# Reading an antibody interface with cytidine deaminase

Target, cytidine deaminase from Flavobacteriia: MKHIHIELETYDTLDTLSHADRALVEAALDRLGTGHAPYSQFHVSAACQSADGQVWIGTNQENASYPVGICAERVAISVANMQSSGQAITAMAIVYRDPSGRHQDPLAPCGMCRQALSEQSQRQHAPIRLLLANEKGATWVCADANALLPLSFSLKAL

Starting antibody Fv: VH: EVQLVESGGGLVQPGGSLRLSCAASGFTISDYWMHWVRQAPGKGLEWVASINSDTGVTSYADSVKGRFTISADTSKNTAYLQMNSLRAEDTAVYYCARGITNLQYSAGRLEYWGQGTLVTVSS VL: DIQMTQSPSSLSASVGDRVTITCRASQSIGYALAWYQQKPGKAPKLLIYSALMLRSGVPSRFSGSRSGTDFTLTISSLQPEDFATYYCQQRFNAPWTFGQGTKVEIK

Here is the predicted structure of the unmutated complex.
């Protein structure tokens, strides 16, 4: 029998995070609600930090044809890769606002965004620390975002 | 324990100069954004200036640009506000404040405050 | 520059009252809003950051809320130590601007 283990550290408030982790979550919160979500009113913001300490923000961009939309995480990864001159992404904070109130806990990335994070981690040969927070500050920390996609699909580059 | 102690306030004539000091203890100032915020007697709060002493980046309110200079001496763990060409409207209690990090996106955070030092500009 | 319009400028209330203070941003600032309490002769004290986050050590009777560019500080049951002036501050973009303040006085 094969076992796969996922570890999450949990924090009740942002005050209990390290100053760097708190700042990254707050950077994501600063832009939460600036995306385009007219159909769901579900807003997501992702802040990723490159190895040089710069922070890149993405917000979800919905489309009437849902497959055309792009999640906050993929926006942030794309901007970081285009602007950071090849710096590794060391961490990402993800925050959300659900107007229905049905979500109380931090939310993990969707499967497409888990694959995007897995590809980025393989591309840069380094893990991405993932901070998942709700709008009230409860935070789950995963030291390696790839752990959220066990047995991930990968191909070797040519 | 984080402490911020302002000094250098006093009475000065219009057109004069003062230098305020903010002596920090319990942390290294190059790890945090440092700020000056002022409050005229009976009035609200006004941000004045900020410095990231690790990168050298500074910013100023329009009301003080060209007259005030924020600086830091990391060897003394002290931030400074050099105030030149002082005007009556610069009369205020000047507070030093520290942010949460020195990261770009944390620049507007005012986490810890000193006790303030009074500057009075009058003839 | 982002202007922060705070209301009311003052209010009178009794111990036990529910108090609501509002702050409106002149543009979208996401959740980049802080609330400070200032007692006479003292430095301001951070109560709430990122619009909703209660700072450690601040009583749970304080809460923040956001609706678009409108932000609210609520004190659910006013206590004697809560009579003070309250300021909002945006941290979205420099210059880091404050609201004009709301003085909460004993009725």
């Amino acid at each position: 029998m094969k076992h796969i283990h996922i570890e999450l550290e949990t924090y009740d408030t942002l005050d209990t995070l390290s100053h760097a982790d708190r700042a990254l979550v707050e950077a994501a919160l600063d832009r939460l609600g600036t995306g385009h979500a007219p159909y769901s009113q579900f807003h997501v913001s992702a802040a990723c930090q490159s190895a040089d300490g710069q922070v890149w923000i993405g917000t979800n961009q919905e489309n009437a044809s849902y497959p055309v939309g792009i999640c906050a995480e993929r926006v942030a990864i794309s901007v970081a890769n285009m602007q950071s001159s090849g710096q590794a992404i060391t961490a990402m904070a993800i925050v959300y606002r659900d107007p229905s109130g049905r979500h109380q806990d931090p939310l993990a990335p969707c499967g497409m965004c888990r694959q995007a994070l897995s590809e980025q981690s393989q591309r840069q040969h380094a893990p991405i620390r993932l901070l998942l927070a709700n709008e009230k500050g409860a935070t789950w920390v995963c030291a390696d975002a790839n752990a959220l996609l066990p047995l991930s699909f990968s191909l070797k580059a040519l | 324990e984080v402490q911020l102690v302002e000094s250098g306030g006093g009475l000065v004539q219009p057109g004069g100069s003062l230098r305020l000091s903010c002596a920090a203890s319990g942390f290294t100032i190059s790890d945090y954004w440092m700020h000056w915020v002022r409050q005229a007697p009976g009035k609200g709060l006004e941000w004045v200036a900020s410095i990231n002493s690790d990168t050298g980046v500074t910013s100023y309110a329009d009301s003080v640009k060209g007259r005030f200079t924020i600086s830091a001496d990391t060897s003394k763990n002290t931030a400074y506000l050099q105030m030149n060409s002082l005007r009556a409207e610069d009369t205020a209690v000047y507070y030093c404040a520290r942010g949460i990090t020195n990261l770009q996106y944390s620049a507007g955070r005012l986490e810890y405050w000193g006790q303030g030092t009074l500057v009075t500009v009058s003839s | 520059d982002i202007q922060m319009t705070q209301s009311p400028s003052s209010l009178s209330a009794s111990v036990g009252d529910r108090v609501t203070i509002t702050c409106r941003a002149s543009q979208s600032i996401g959740y980049a809003l802080a609330w400070y309490q200032q007692k006479p002769g003292k430095a301001p004290k951070l109560l709430i950051y990122s619009a909703l986050m209660l700072r450690s050590g601040v009583p749970s009777r304080f809460s923040g809320s956001r609706s678009g560019t409108d932000f609210t500080l609520t004190i659910s049951s006013l206590q004697p130590e809560d009579f003070a002036t309250y300021y909002c501050q945006q941290r979205f973009n420099a210059p880091w601007t404050f609201g004009q303040g709301t003085k909460v006085e004993i009725k």

The site centres on a helical stretch of the target that includes H19, R22, E26, D30 and R31. Beside it lie strand residues G53 to I57 and R97, and a loop carrying E135 and K136. Numbering is sequential along each chain, rather than following an antibody scheme.

All structures and binding changes here are computed, not measured. Each trial is compared with the reference, the best design up to that point.

## Trial 1: Heavy-chain D54K/L103P

With heavy-chain D54K/L103P, predicted binding is essentially unchanged. Position 54, in CDR-H2, has no stable contact with either charge. In CDR-H3, proline rests against target Q54, where leucine only grazed Q49 and G53. Heavy-chain Q104 gains contacts while I100 loses some, so the changes may cancel. The starting design remains the reference.

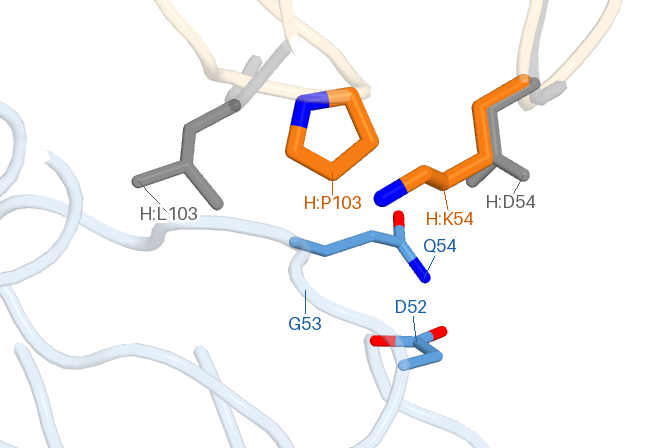
Heavy-chain L103P and D54K, with the old binder laid onto the new pose: old side chains are gray, new ones orange, and target D52, G53 and Q54 blue. In every panel, a dashed line is a polar contact in that particular model; the discussion ignores those that don't recur across predictions.

## Trial 2: Light-chain L52D/R91Y

Light-chain L52D/R91Y makes predicted binding far weaker and is dropped. In the reference, L52 (CDR-L2) lies against target E135 and R91 (CDR-L3) forms a salt bridge with target D30. The variant has no reliable pose. Placing an acid beside E135 and removing the salt bridge are both plausible costs, but this trial cannot separate them.

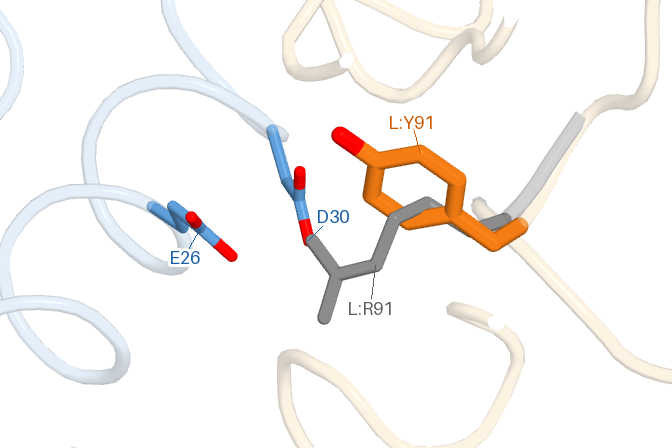
Light-chain R91Y near target E26 and D30, with the variant laid onto the earlier design's pose.

## Trial 3: Light-chain S28A

Light-chain S28A leaves predicted binding about level. This CDR-L1 serine only brushes target T34, and alanine makes no lasting contact, so the hydroxyl seems to contribute little. The reference stays.

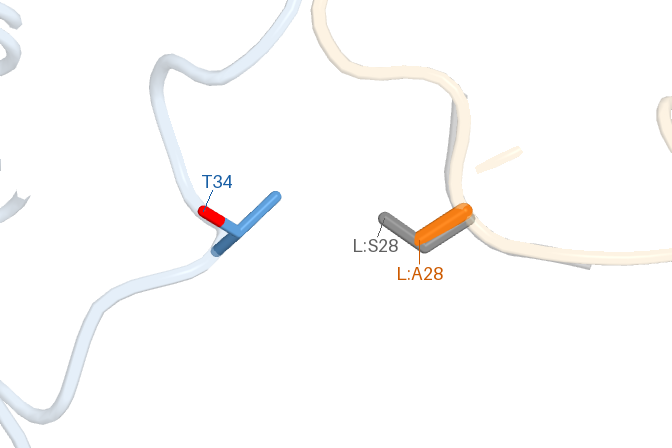
Light-chain S28A beside target T34.

## Trial 4: Light-chain Y31F

Predicted binding is weaker with light-chain Y31F, which is not kept. Phenylalanine preserves this CDR-L1 residue's backbone hydrogen bond to target L29 and its packing on L29 and L32, and adds contact with R97. It cannot make tyrosine's hydrogen bond to E135, which suggests that the hydroxyl matters.

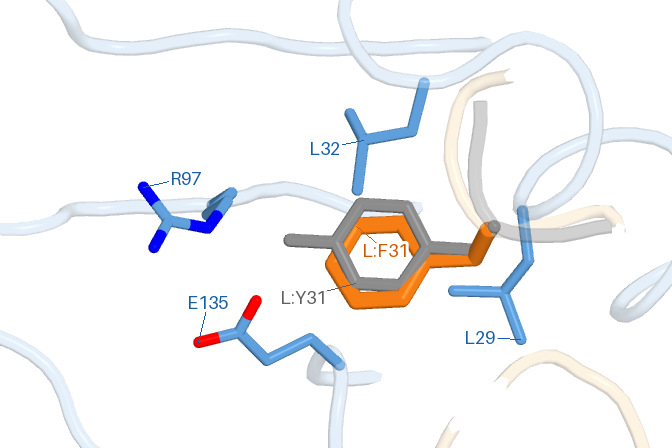
Light-chain Y31F among target L29, L32, R97 and E135.

## Trial 5: Heavy-chain Y105P, light-chain Y31F

Combining heavy-chain Y105P with light-chain Y31F gives much weaker predicted binding, and both are discarded. No dependable pose emerges. Y105, in CDR-H3, had covered target A27 and V55; proline removes that aromatic surface and constrains the loop. This probably adds to the cost of Y31F, though Y105P is not tested alone.

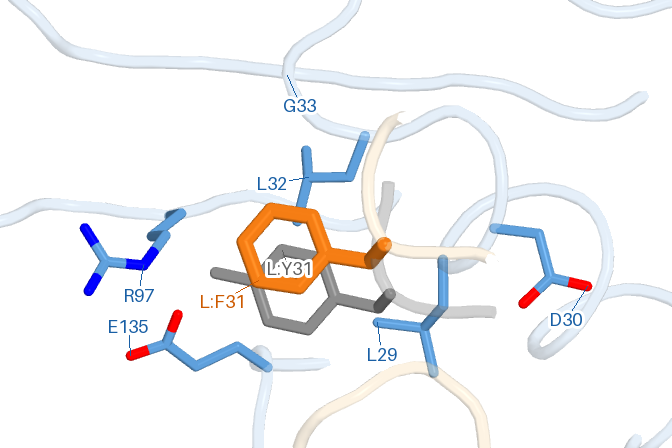
Light-chain Y31F with target L29, D30, L32, G33, R97 and E135.

## Trial 6: Light-chain S28N/M53L

Light-chain S28N/M53L makes predicted binding stronger and becomes the reference. Asparagine hydrogen-bonds to the backbone of target G33, which the shorter serine did not. In CDR-L2, leucine keeps methionine's packing on target L14 and K136 but leaves E135 and G137.

Nearby, light-chain Y31 shifts its backbone bond from target L29 to D30 and settles against R97. The G33 bond is an appealing explanation, but the two swaps share the credit.

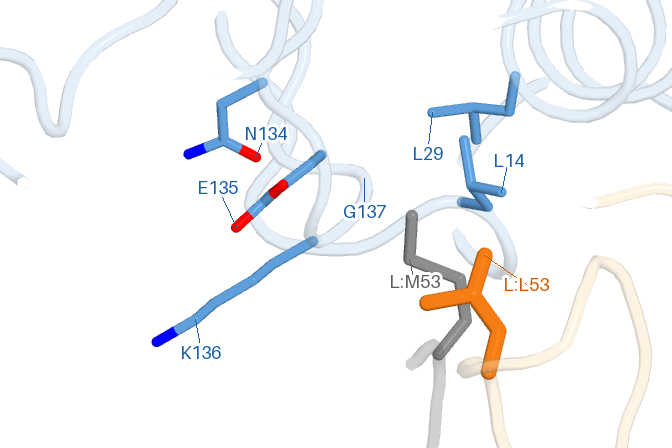
Light-chain M53L near target L14, E135, K136 and G137.

## Trial 7: Light-chain Y31Q/S50Q

For light-chain Y31Q/S50Q, predicted binding is weaker, so the reference holds. Q50, in CDR-L2, keeps serine's hydrogen bond to target D30 and adds others, including to E26. Q31 makes backbone bonds but gives up tyrosine's packing on target L32 and R97 and its hydrogen bond to R97. Extra polar contacts apparently need not make up for a lost ring.

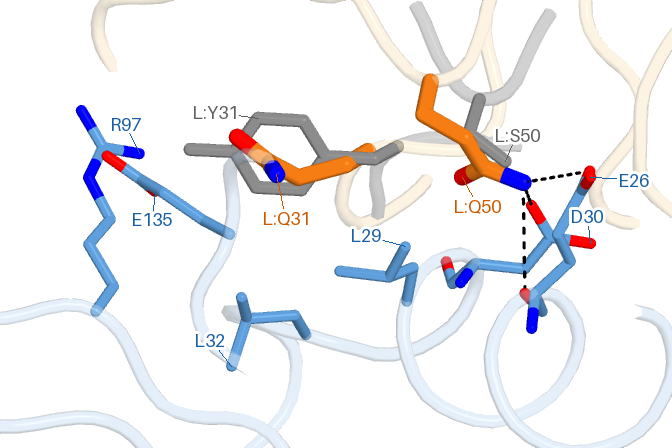
Light-chain Y31Q/S50Q around target E26, D30, L32 and R97.

## Trial 8: Light-chain F92N

Light-chain F92N weakens predicted binding and is set aside. Both versions of this CDR-L3 residue hydrogen-bond to target R31 through their backbone. Asparagine adds a side-chain bond but loses the ring's packing on R31 and T34. Arginine offers a long stem and flat end to lie against, which likely favors the aromatic.

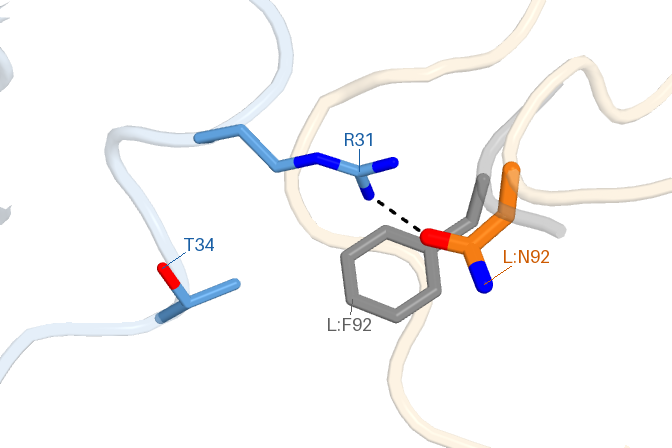
Light-chain F92N beside target R31 and T34.

## Trial 9: Heavy-chain L103M

Predicted binding hardly moves with heavy-chain L103M. Leucine touches target G53, whereas flexible methionine reaches L24 and V55; heavy-chain T101 meanwhile loses contact with H19. Together with trial 1, this suggests that position 103 accepts various nonpolar shapes. Leucine stays.

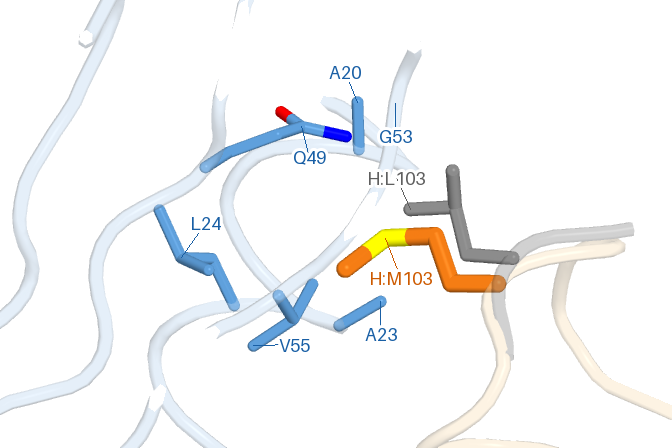
Heavy-chain L103M near target L24, G53 and V55.

## Trial 10: Light-chain N28D

Light-chain N28D leaves predicted binding far weaker and is rejected. Aspartate loses the hydrogen bond to the target G33 backbone and only skims G33 and T34. Though similar in shape to asparagine, it has no side-chain donor. Serine and alanine also lacked this bond, so the size of the drop may reflect an added penalty for the negative charge.

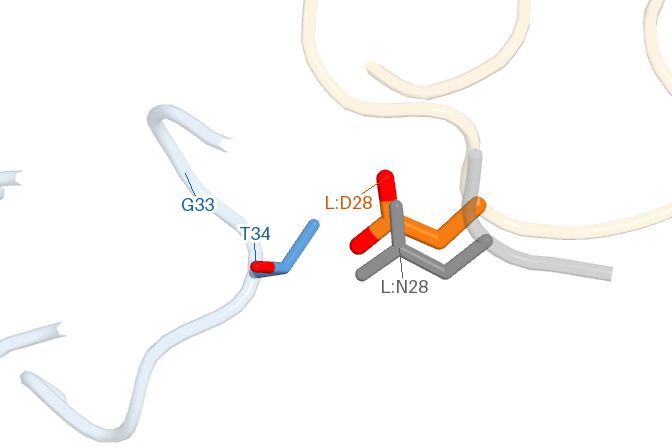
Light-chain N28D beside target G33 and T34.

## Trial 11: Heavy-chain T101I/Q104N

Stronger predicted binding follows heavy-chain T101I/Q104N, and both CDR-H3 swaps enter the reference. Isoleucine keeps threonine's contact with target H19 but not A23, which heavy-chain L103 now covers. Q104 scarcely met target Q54; the shorter asparagine packs against it and hydrogen-bonds to the V55 backbone.

A strand's backbone offers fixed partners that suit a short amide. Still, neither swap is isolated, and light-chain Y49 also gains a bond to target R22.

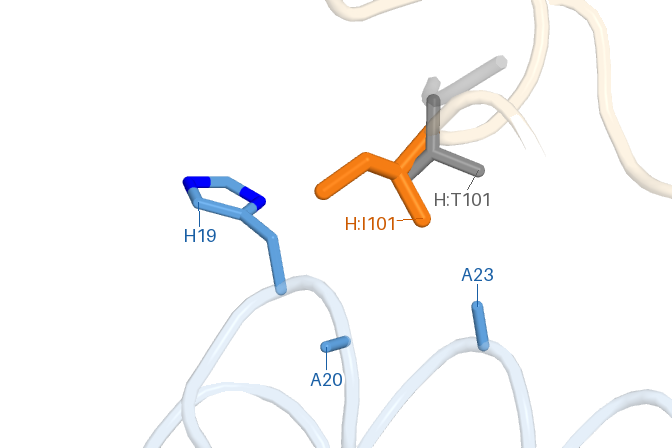
Heavy-chain T101I near target H19, A20 and A23.

## Trial 12: Light-chain Y31F/S50H

With light-chain Y31F/S50H, predicted binding is much weaker, and neither swap is kept. F31 still packs on target L32 and R97, but loses the hydrogen bond to R97, and its backbone bond moves from D30 to L32. H50 retains the bond to D30 and touches L29.

Light-chain A32 and Y49 lose contacts too. The bulkier histidine may displace its neighbors, compounding the missing hydroxyl.

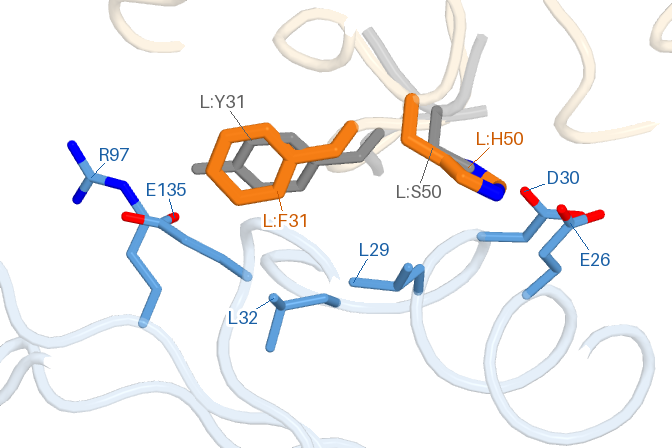
Light-chain Y31F/S50H among target E26, L29, D30, L32 and R97.

## Trial 13: Heavy-chain Y32H, light-chain Y31T

Heavy-chain Y32H with light-chain Y31T yields weaker predicted binding, leaving the reference in place. The CDR-H1 swap removes only a glancing contact with target H19. T31 bonds to the target L29 backbone but abandons L32 and R97, while light-chain A32 and S50 lose their bonds to D30. These larger losses point toward Y31T, without proving it responsible.

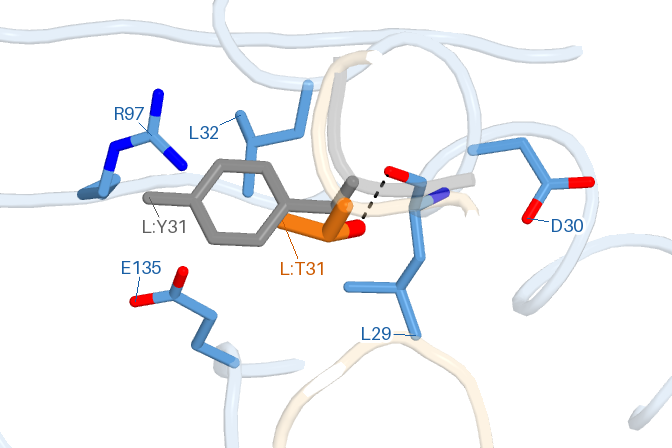
Light-chain Y31T near target L29, D30, L32 and R97.

## Trial 14: Light-chain Y49S

Predicted binding weakens with light-chain Y49S, so tyrosine stays. This framework residue lies against target L14 and E26 and hydrogen-bonds to R22. Serine also has a hydroxyl but seems too short to do either job. The salt bridge between heavy-chain E111 and target R22 disappears as well.

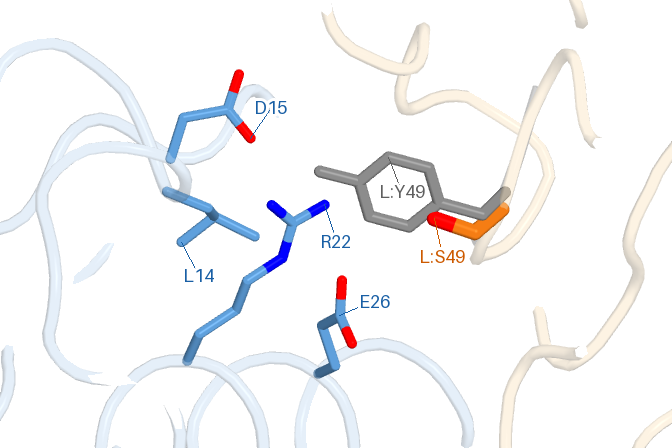
Light-chain Y49S with target L14, D15, R22 and E26.

## Trial 15: Light-chain R91Y

Light-chain R91Y gives stronger predicted binding and is carried forward. In the current reference, R91 has no persistent target contact. Tyrosine both packs on target D30 and hydrogen-bonds to it. Heavy-chain S106 and R109 also engage D30, and R109 moves away from the like-charged target R22. These gains seem to outweigh losing the heavy-chain E111 salt bridge to R22.

In trial 2, the same swap came with L52D and removed an existing salt bridge. Either difference could explain the opposite outcome.

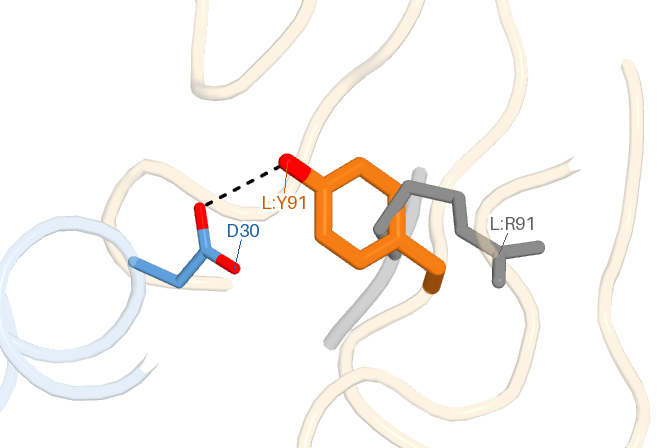
Light-chain R91Y beside target D30.

## Trial 16: Heavy-chain Y105F, light-chain N28D

Heavy-chain Y105F plus light-chain N28D makes predicted binding weaker, and the pair is dropped. F105 retains tyrosine's packing on target R31, V55 and I57, while D28 again loses the G33 backbone bond. Given trial 10, aspartate is the likelier cause, although the contacts do not explain why the drop is smaller here.

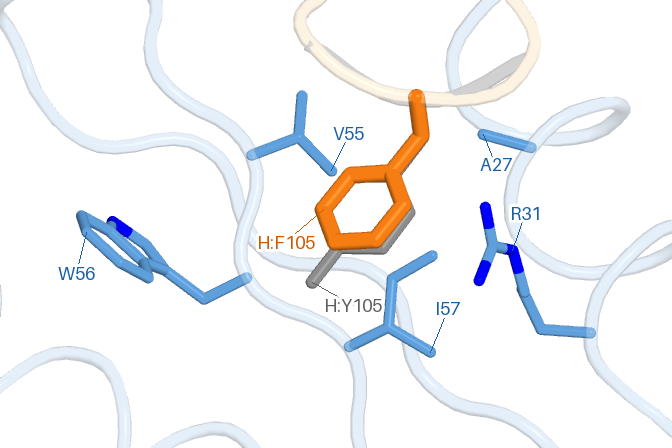
Heavy-chain Y105F against target R31, V55 and I57.

## The final design

The best design comes from trial 15 and carries heavy-chain T101I/Q104N and light-chain S28N/M53L/R91Y. Its predicted binding is far stronger than at the start, and its interface is modelled with confidence.

Final sequence: VH: EVQLVESGGGLVQPGGSLRLSCAASGFTISDYWMHWVRQAPGKGLEWVASINSDTGVTSYADSVKGRFTISADTSKNTAYLQMNSLRAEDTAVYYCARGIINLNYSAGRLEYWGQGTLVTVSS VL: DIQMTQSPSSLSASVGDRVTITCRASQNIGYALAWYQQKPGKAPKLLIYSALLLRSGVPSRFSGSRSGTDFTLTISSLQPEDFATYYCQQYFNAPWTFGQGTKVEIK

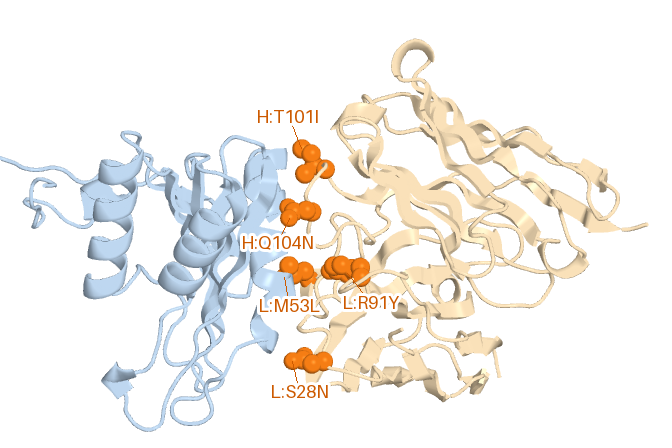
The final complex, with the target pale blue, the binder pale orange and side chains that differ from the start as orange spheres.

## What this target wants

The predictions favor surrounding target D30 with polar partners: light-chain S50 and Y91, heavy-chain S106 and R109, and the backbones of light-chain Y31 and A32.

Around that centre, they favor aromatic rings. Light-chain Y31 and Y49 combine packing with hydrogen bonds, to target R97 and R22 respectively. Light-chain F92 covers target R31 and T34, and heavy-chain Y105 covers R31, V55 and I57.

Short amides suit the exposed target backbone, with light-chain N28 at G33 and heavy-chain N104 at V55, although each arrived with a second swap. Heavy-chain positions 54 and 103 appear tolerant.

The predictions argue against aspartate at light-chain 28, losing the hydroxyl of light-chain Y31, and replacing light-chain Y49 or F92 with small polar residues. On less direct evidence, they also disfavor proline at heavy-chain 105 and an acid at light-chain 52, beside target E135.